# Nanobody mutations against the Paracoccus head-tail adaptor protein

The target was the head-tail adaptor protein from Paracoccus: MFTSNNLMRSATFFQPIKGRDADGKRIIEEVERFTVPAGLKPLRGGESVMQARLTARSPAIVTVMADSRTRTVTSEWVLLISGRRYEAKEDPRESEDFSLLELLVEAVG

The starting nanobody, numbered sequentially along its chain, was: EVQLVESGGGLVQAGGSLRLSCVASGITLKNGFTAWYRQPPGNERDWVATIQGDNTMYADSVKGRFTVSRDNAKNTLYLQMNSLEPEDTATYYCWDLKARIWGQGTLVTVSS

Computed backbone of the complex, before any changes:
Amino acid sequence: MFTSNNLMRSATFFQPIKGRDADGKRIIEEVERFTVPAGLKPLRGGESVMQARLTARSPAIVTVMADSRTRTVTSEWVLLISGRRYEAKEDPRESEDFSLLELLVEAVG
Amino acid sequence: EVQLVESGGGLVQAGGSLRLSCVASGITLKNGFTAWYRQPPGNERDWVATIQGDNTMYADSVKGRFTVSRDNAKNTLYLQMNSLEPEDTATYYCWDLKARIWGQGTLVTVSS
């Protein structure tokens, strides 16, 4: 509770960029852009809801410091937090005082 | 009433140094998460550095040049800025996560 808004982790953000390799094959390159302090708060559905879906999904809220870089994040960007991969599912939501951004993210597995 | 008051800004030549201060009243910084942000002219406020306990983090653009610190006895946050560049020109603000407030800011102008 006194640490409920603790931004103790770091999140590294990667932008997916569509391109082609030397052979002309379509690829998506995940380009590392920046690393910032981050908070991670897992979201839970009921166990019965998760089991009914047949595929486990791990939604979470990531909170990051707002700056000109984090404001460029959109859906489909990739985050690495404590060695785990997350995908942004929505554009970031800015806090009321404009200091923080909240992102709905999801990890698979 | 909770207040954060920044000071120490001014005009400085590129390559120079400044030390900013942020004095807090109405809250205790020791156990908090506090940060420096800056707002370049015509732009939004951008995060610069954070301190929580002994943990510090810095924006890539300032790593190795800026150092954030806290004096618990004076309830004051500091930002030591070295090797200043014209791109560091901004109004600098301190901010505290628990209180969710901004100070009034202190202007830093770096001339080439």

All structures and outcomes below were computed with a structural model, so they are plausible predictions that no experiment has checked.

## Round 1: Met57 to Tyr, Trp95 to Ser and Arg100 to Val

In the starting design, the first reference, CDR2 Met57 rested against target Pro37. In CDR3, Trp95 hydrogen-bonded to target Asp97 and lay against Ser99 and Leu100, while binder Arg100 only grazed that loop.

The triple mutant was predicted to be strongly deleterious. It could not be placed reliably on the target. Losing the large tryptophan ring was a plausible cause, although the three mutations could not be separated.

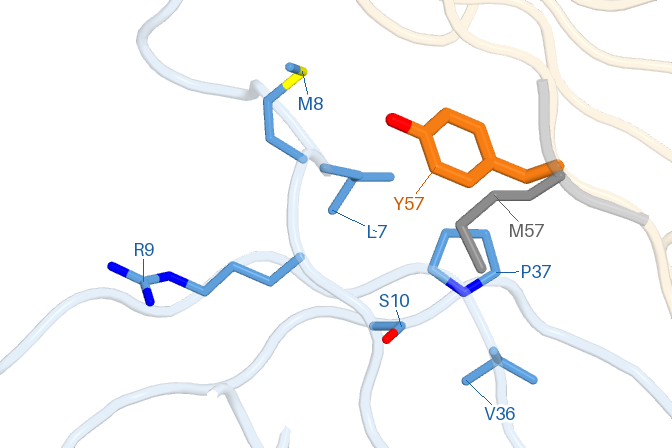
Met57 to Tyr, laid onto the reference pose near target Met8, Val36 and Pro37, with the old side chain gray, the new one orange and target residues blue. In every panel, a dashed line is a polar contact in that particular model; a bond that most other predictions lack is treated as absent in the text.

## Round 2: Leu97 to Tyr

Binder Leu97, in CDR3, contacted target Asn5. Replacing it with tyrosine was predicted to be neutral, and the reference stood. The tyrosine hydrogen-bonded to the backbone of target Phe2 and Thr3 and met Thr3, Ser4 and Leu100. Bonds to a chain end may have done little more than replace bonds to water.

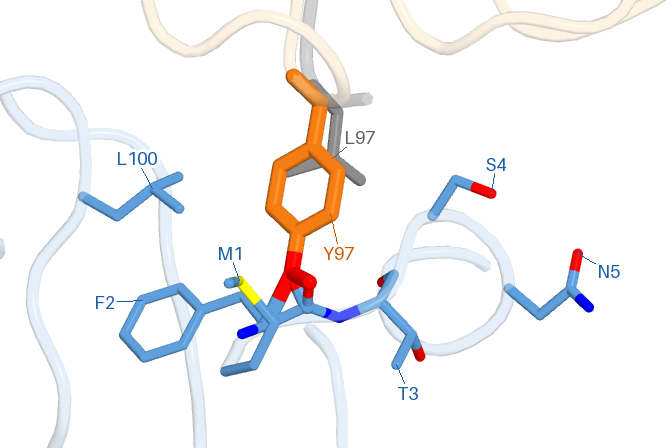
Leu97 to Tyr, with target Phe2, Thr3, Ser4, Asn5 and Leu100.

## Round 3: Phe33 to Arg

Phe33 in CDR1 sat against target Leu7 and Met65. With arginine there, the modelled interaction got much weaker, and no dependable binding arrangement emerged. A charged group was probably a poor match for these two nonpolar side chains.

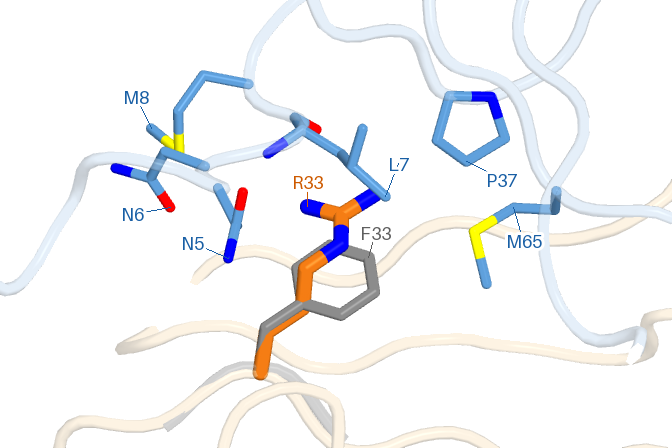
Phe33 to Arg, overlaid on the reference pose beside target Leu7, Pro37 and Met65.

## Round 4: Ala59 to Trp

Ala59 in CDR2 only just reached target Arg69. The tryptophan variant was predicted to bind more tightly and became the reference.

Trp59 lay against target Phe34 and Arg69. A broad indole ring can cover an arginine side chain in a way that a methyl group cannot, which likely explained the gain. Elsewhere, binder Phe33 gained contact with target Pro37, while binder Tyr37 lost its hold on target Ser99 and binder Asp46 came near the like-charged target Asp67.

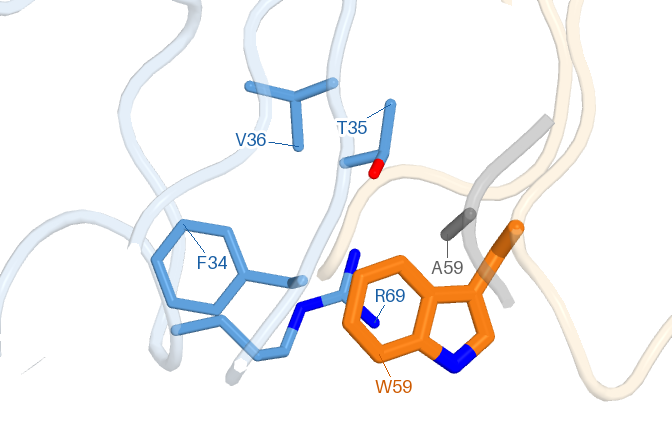
Ala59 to Trp, with target Phe34 and Arg69.

## Round 5: Phe33 to Leu, Gly53 to Asn and Met57 to Tyr

Binder Phe33 now touched target Leu7, Pro37 and Met65. In CDR2, Gly53 had no consistent partner, and Met57 met target Ser10, Val36 and Pro37. Together the mutations were predicted to be beneficial, and all three joined Trp59 in the reference.

The binder shifted on the target. Leu33 contacted target Phe2, Asn53 brushed target Ser4 and Leu7, and Tyr57 lay across target Met8 and Pro37. Binder Tyr37 also recovered its backbone hydrogen bond to target Ser99. The new position may have fitted the target's N-terminal segment better, but no single mutation could be credited.

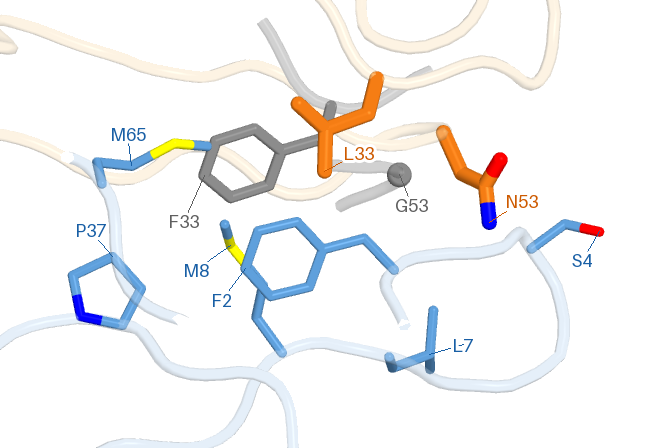
Phe33 to Leu and Gly53 to Asn, with target Phe2, Ser4, Leu7 and Met65.

## Round 6: Leu33 to Val, Thr50 to Val and Tyr57 to His

Binder Leu33 touched target Phe2, CDR2 Thr50 skimmed target Met8 and Met65, and Tyr57 covered target Met8 and Pro37. The combination was predicted to be very harmful.

Val33 no longer reached Phe2, His57 kept only Pro37, and Val50 pressed against Met65. Framework Trp47 lost target Pro37 and its backbone hydrogen bond with target Ala66, turning to Asp67. Several of these losses may have added up.

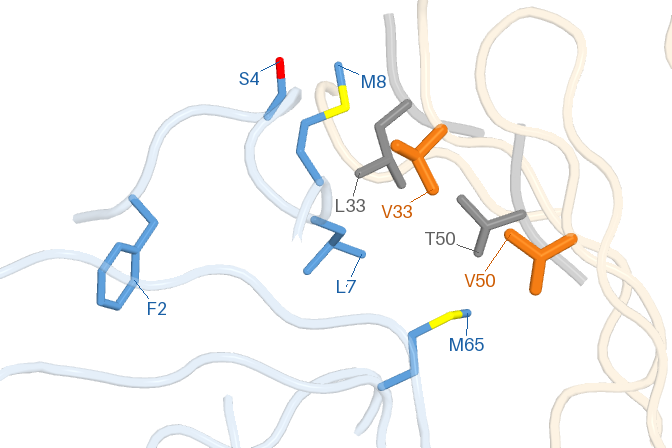
Leu33 to Val and Thr50 to Val, with target Phe2, Leu7, Met8 and Met65.

## Round 7: Tyr57 to Leu

The ring of binder Tyr57 spanned target Met8 and Pro37. Leucine in its place was predicted to make binding far weaker. It met target Leu7 and Pro37 but missed Met8, and binder Leu33 and Leu97 both lost target Phe2. A branched aliphatic side chain apparently could not support the N-terminal segment as the flat ring had.

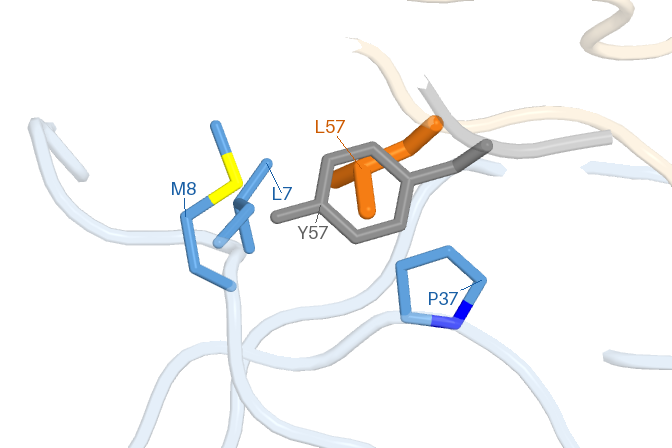
Tyr57 to Leu, with target Leu7, Met8 and Pro37.

## Round 8: Leu97 to Gln

In this reference, binder Leu97 leaned on target Phe2. Glutamine was predicted to be harmless, though it was not adopted. It made only a glancing contact with target Thr3, which suggested that the leucine's nonpolar contact contributed little.

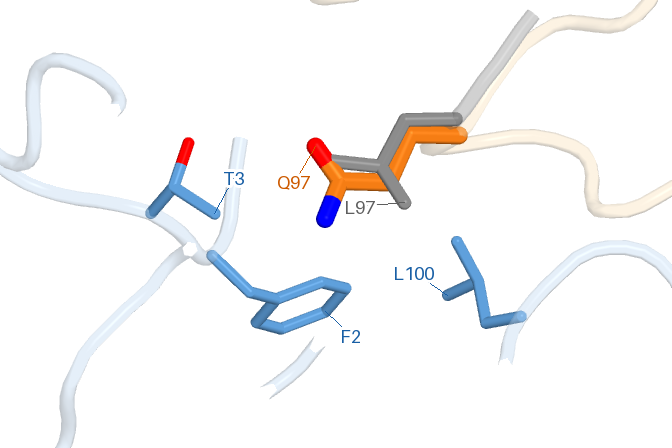
Leu97 to Gln, with target Phe2, Thr3 and Leu100.

## Round 9: Trp95 to Tyr

Binder Trp95 nestled among target Met65, Ser99 and Leu100 and hydrogen-bonded to Asp97. The modelled interaction got weaker with tyrosine.

Tyr95 hydrogen-bonded to target Asp97 and Ser99, and binder Arg100 gained a salt bridge to that aspartate. However, the smaller ring lost Met65 and Leu100, and binder Leu33 lost target Phe2. The added polar contacts seemingly did not repay the missing nonpolar ones.

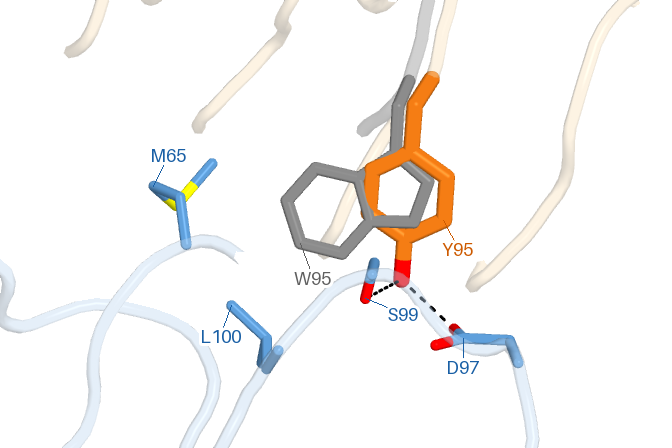
Trp95 to Tyr, with target Met65, Asp97, Ser99 and Leu100.

## Round 10: Leu33 to Ile, Tyr57 to Asp and Arg100 to Ser

Binder Leu33 met target Phe2, Tyr57 met target Met8 and Pro37, and Arg100 hovered near target Met1, Ser95, Asp97 and Leu100. This variant was predicted to bind much more weakly.

Ile33 merely grazed target Leu7, Asp57 retained only Pro37, and Ser100 had a faint contact with Asp97. A short, charged side chain on the nonpolar Met8 and Pro37 patch was a likely contributor, but it was not tested alone.

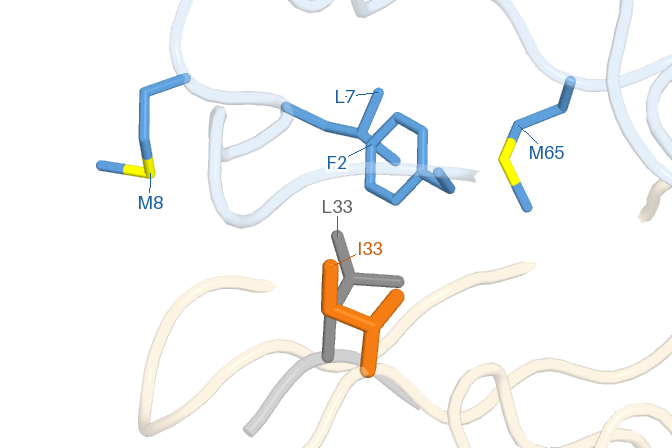
Leu33 to Ile, with target Phe2, Leu7, Met8 and Met65.

## Round 11: Trp95 to Gly

This mutation removed the binder side chain that engaged target Met65, Asp97, Ser99 and Leu100. The predicted effect was severely deleterious. Gly95 made no lasting contact, and binder Trp102 traded its hydrogen bond to the Asp97 backbone for one to the side chain. The missing indole probably left a gap in the interface, in keeping with the milder loss for tyrosine.

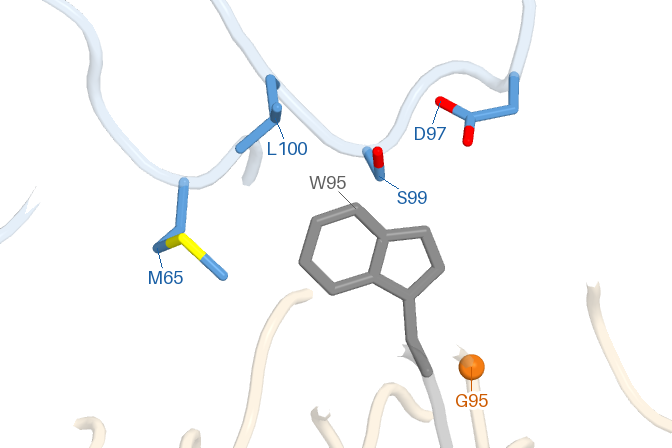
Trp95 to Gly, with target Met65, Asp97, Ser99 and Leu100.

## Round 12: Thr50 to Val

Binder Thr50 made only light contact with target Met8 and Met65. Valine, which swaps its hydroxyl for a methyl, made the modelled interaction much weaker.

Val50 sat more firmly against Met65, but binder Tyr37 lost target Ser99 and binder Leu33 lost target Phe2. The threonine may have mattered by letting its neighbours settle into place. This mutation alone could have accounted for a loss as large as that in round 6.

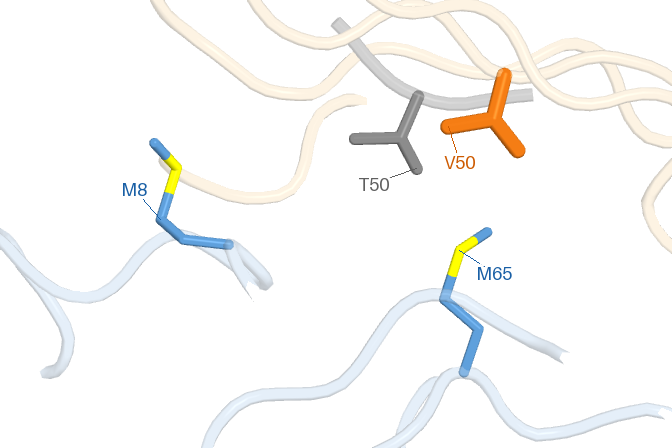
Thr50 to Val, with target Met8 and Met65.

## Round 13: Asn31 to Leu

Asn31 in CDR1 lightly touched target Ser4. Leucine there was predicted to be harmful. It found no regular partner, while binder Tyr57 gained contact with target Leu7. The contacts did not explain the loss.

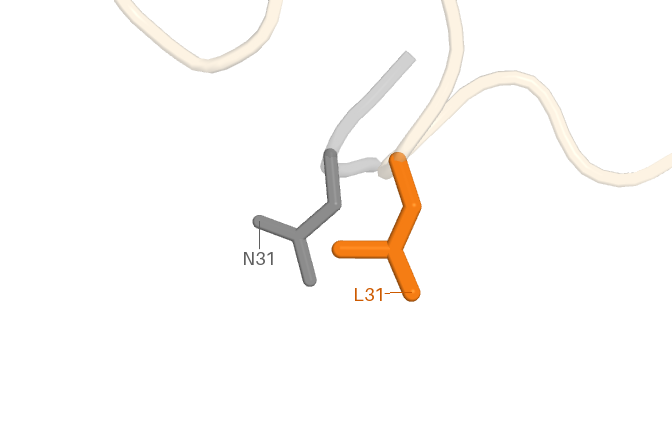
Asn31 to Leu, with no target residue near enough to draw.

## Round 14: Asn53 to Phe, Tyr57 to Leu and Leu97 to Arg

Binder Asn53 skirted target Ser4 and Leu7, Tyr57 covered target Met8 and Pro37, and Leu97 touched target Phe2. Much weaker binding was predicted for the three mutations together.

Phe53 had no stable contact, Leu57 held only Pro37, and Arg97 lay against Ser4. Leu57 had been very damaging by itself in round 7, so little could be concluded about the other two.

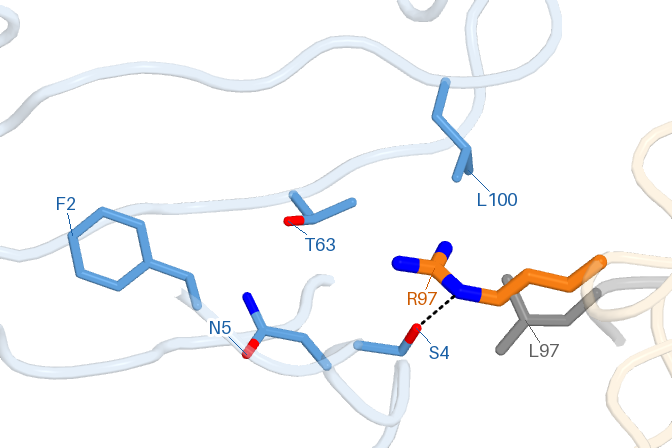
Leu97 to Arg, with target Phe2, Ser4, Asn5 and Leu100.

## Round 15: Asn31 to Gln, Gln52 to Asp and Asn55 to Gln

Gln52 in CDR2 rested on target Leu7 and hydrogen-bonded to the Met8 backbone. Binder Asn31 and Asn55 brushed target Ser4 and Leu7, respectively. The modelled interaction stayed about as strong, and the reference was kept.

Asp52 contacted Ser4 and bonded to the backbone of target Asn5, Gln31 stayed near Ser4, and Gln55 had no persistent partner. One backbone hydrogen bond may simply have replaced another.

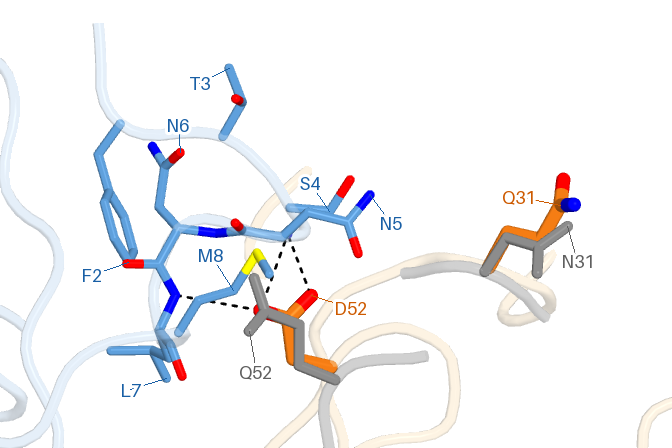
Gln52 to Asp and Asn31 to Gln, with target Ser4, Asn5, Leu7 and Met8.

## Round 16: Thr50 to Tyr

Binder Thr50, just within reach of target Met8 and Met65, became tyrosine. The mutation was predicted to be highly deleterious.

Tyr50 only grazed target Pro37. Binder Trp47 lost Pro37 and its backbone bond with target Ala66, and binder Leu33 lost target Phe2. As with valine, the cost probably came from disturbing the surrounding contacts.

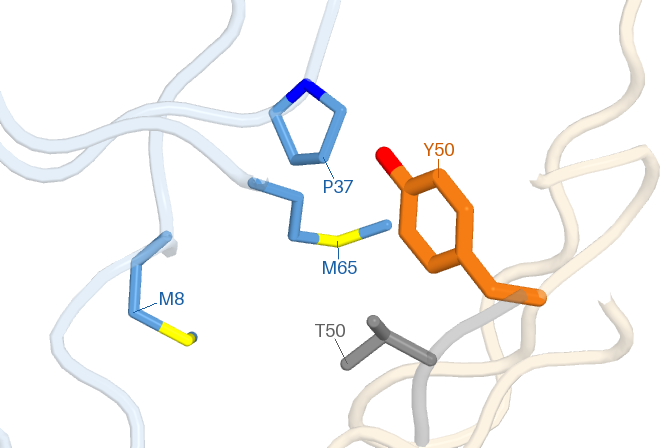
Thr50 to Tyr, with target Met8, Pro37 and Met65.

## Round 17: Tyr57 to His

Histidine alone now replaced the binder tyrosine that lay over target Met8 and Pro37. The variant was predicted to bind more weakly. His57 kept Pro37 but lost Met8, and binder Leu33 parted from target Phe2. The penalty was smaller than with leucine, suggesting that a small flat ring preserved part of the fit.

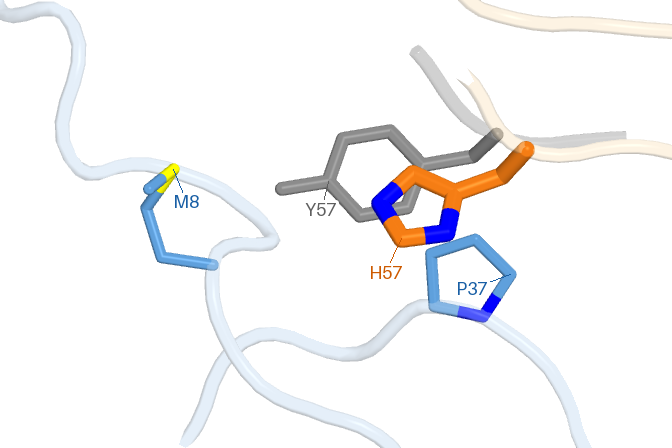
Tyr57 to His, with target Met8 and Pro37.

## Round 18: Asn53 to His, Asn55 to Lys and Tyr57 to Gln

Both binder asparagines lay at the fringe of target Leu7, and Tyr57 contacted target Met8 and Pro37. With these mutations, the modelled interaction weakened.

His53 had no settled contact, Lys55 hydrogen-bonded to the Met8 backbone, and Gln57 touched only Pro37. Binder Leu33 and Leu97 both lost target Phe2. The pattern resembled other Tyr57 replacements, making that mutation a likely but unproven cause.

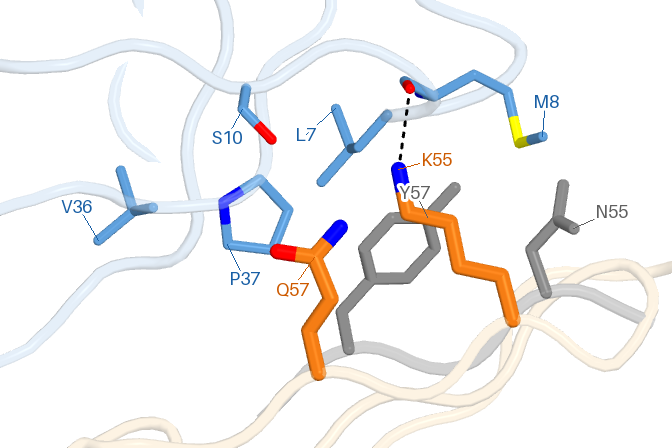
Tyr57 to Gln and Asn55 to Lys, with target Leu7, Met8 and Pro37.

## Round 19: Gln52 to Leu

Binder Gln52 contacted target Leu7 and bonded to the Met8 backbone. The prediction for leucine was neutral, leaving the reference unchanged. Leu52 lay against target Asn6, and binder Tyr57 picked up a hydrogen bond to the Met8 backbone, perhaps making up for the lost one.

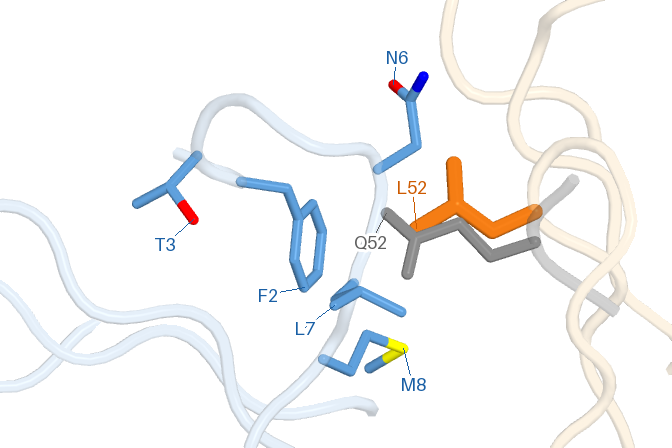
Gln52 to Leu, with target Asn6, Leu7 and Met8.

## The final design

The best design was the reference from round 5, which was predicted to bind more tightly than the start. It carried Phe33 to Leu, Gly53 to Asn, Met57 to Tyr and Ala59 to Trp.

Its sequence was: EVQLVESGGGLVQAGGSLRLSCVASGITLKNGLTAWYRQPPGNERDWVATIQNDNTYYWDSVKGRFTVSRDNAKNTLYLQMNSLEPEDTATYYCWDLKARIWGQGTLVTVSS

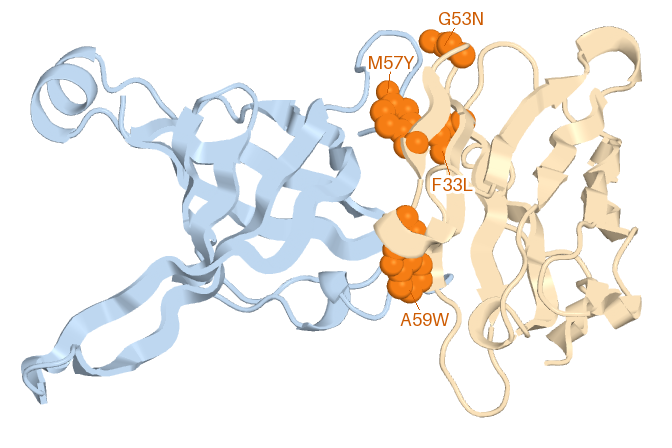
The whole final complex, with the target pale blue, the binder pale orange and the side chains that differ from the start as orange spheres.

## What this target wants from a binder

The predictions favored large aromatic side chains at three binder positions. Trp95 joined nonpolar contact with target Met65 and Leu100 to a hydrogen bond with Asp97. Tyr57 covered both target Met8 and Pro37, which none of its replacements managed. Trp59, against target Arg69, was the only single mutation predicted to be helpful.

The framework supplied much of the remaining interface, although these residues were never mutated. Binder Glu44 and Asp46 formed salt bridges with target Arg71, and binder Trp47 lay on target Pro37 and Met65 while bonding to the Ala66 backbone. Binder Tyr37 and Trp102 held the target loop around Asp97 and Ser99.

The predictions also favored keeping binder Thr50, despite its slight contacts. Position 33 accommodated phenylalanine or leucine, and a polar amide suited position 31. Binder positions 52 and 97 accepted both polar and nonpolar side chains without improvement.

The substitutions to avoid, by these predictions, were smaller side chains in place of Trp95 or Tyr57, valine or tyrosine at 50, arginine at 33 and leucine at 31. Extra hydrogen bonds were no dependable gain, and the modelled interaction was strongest when broad rings stayed on the target's nonpolar patches.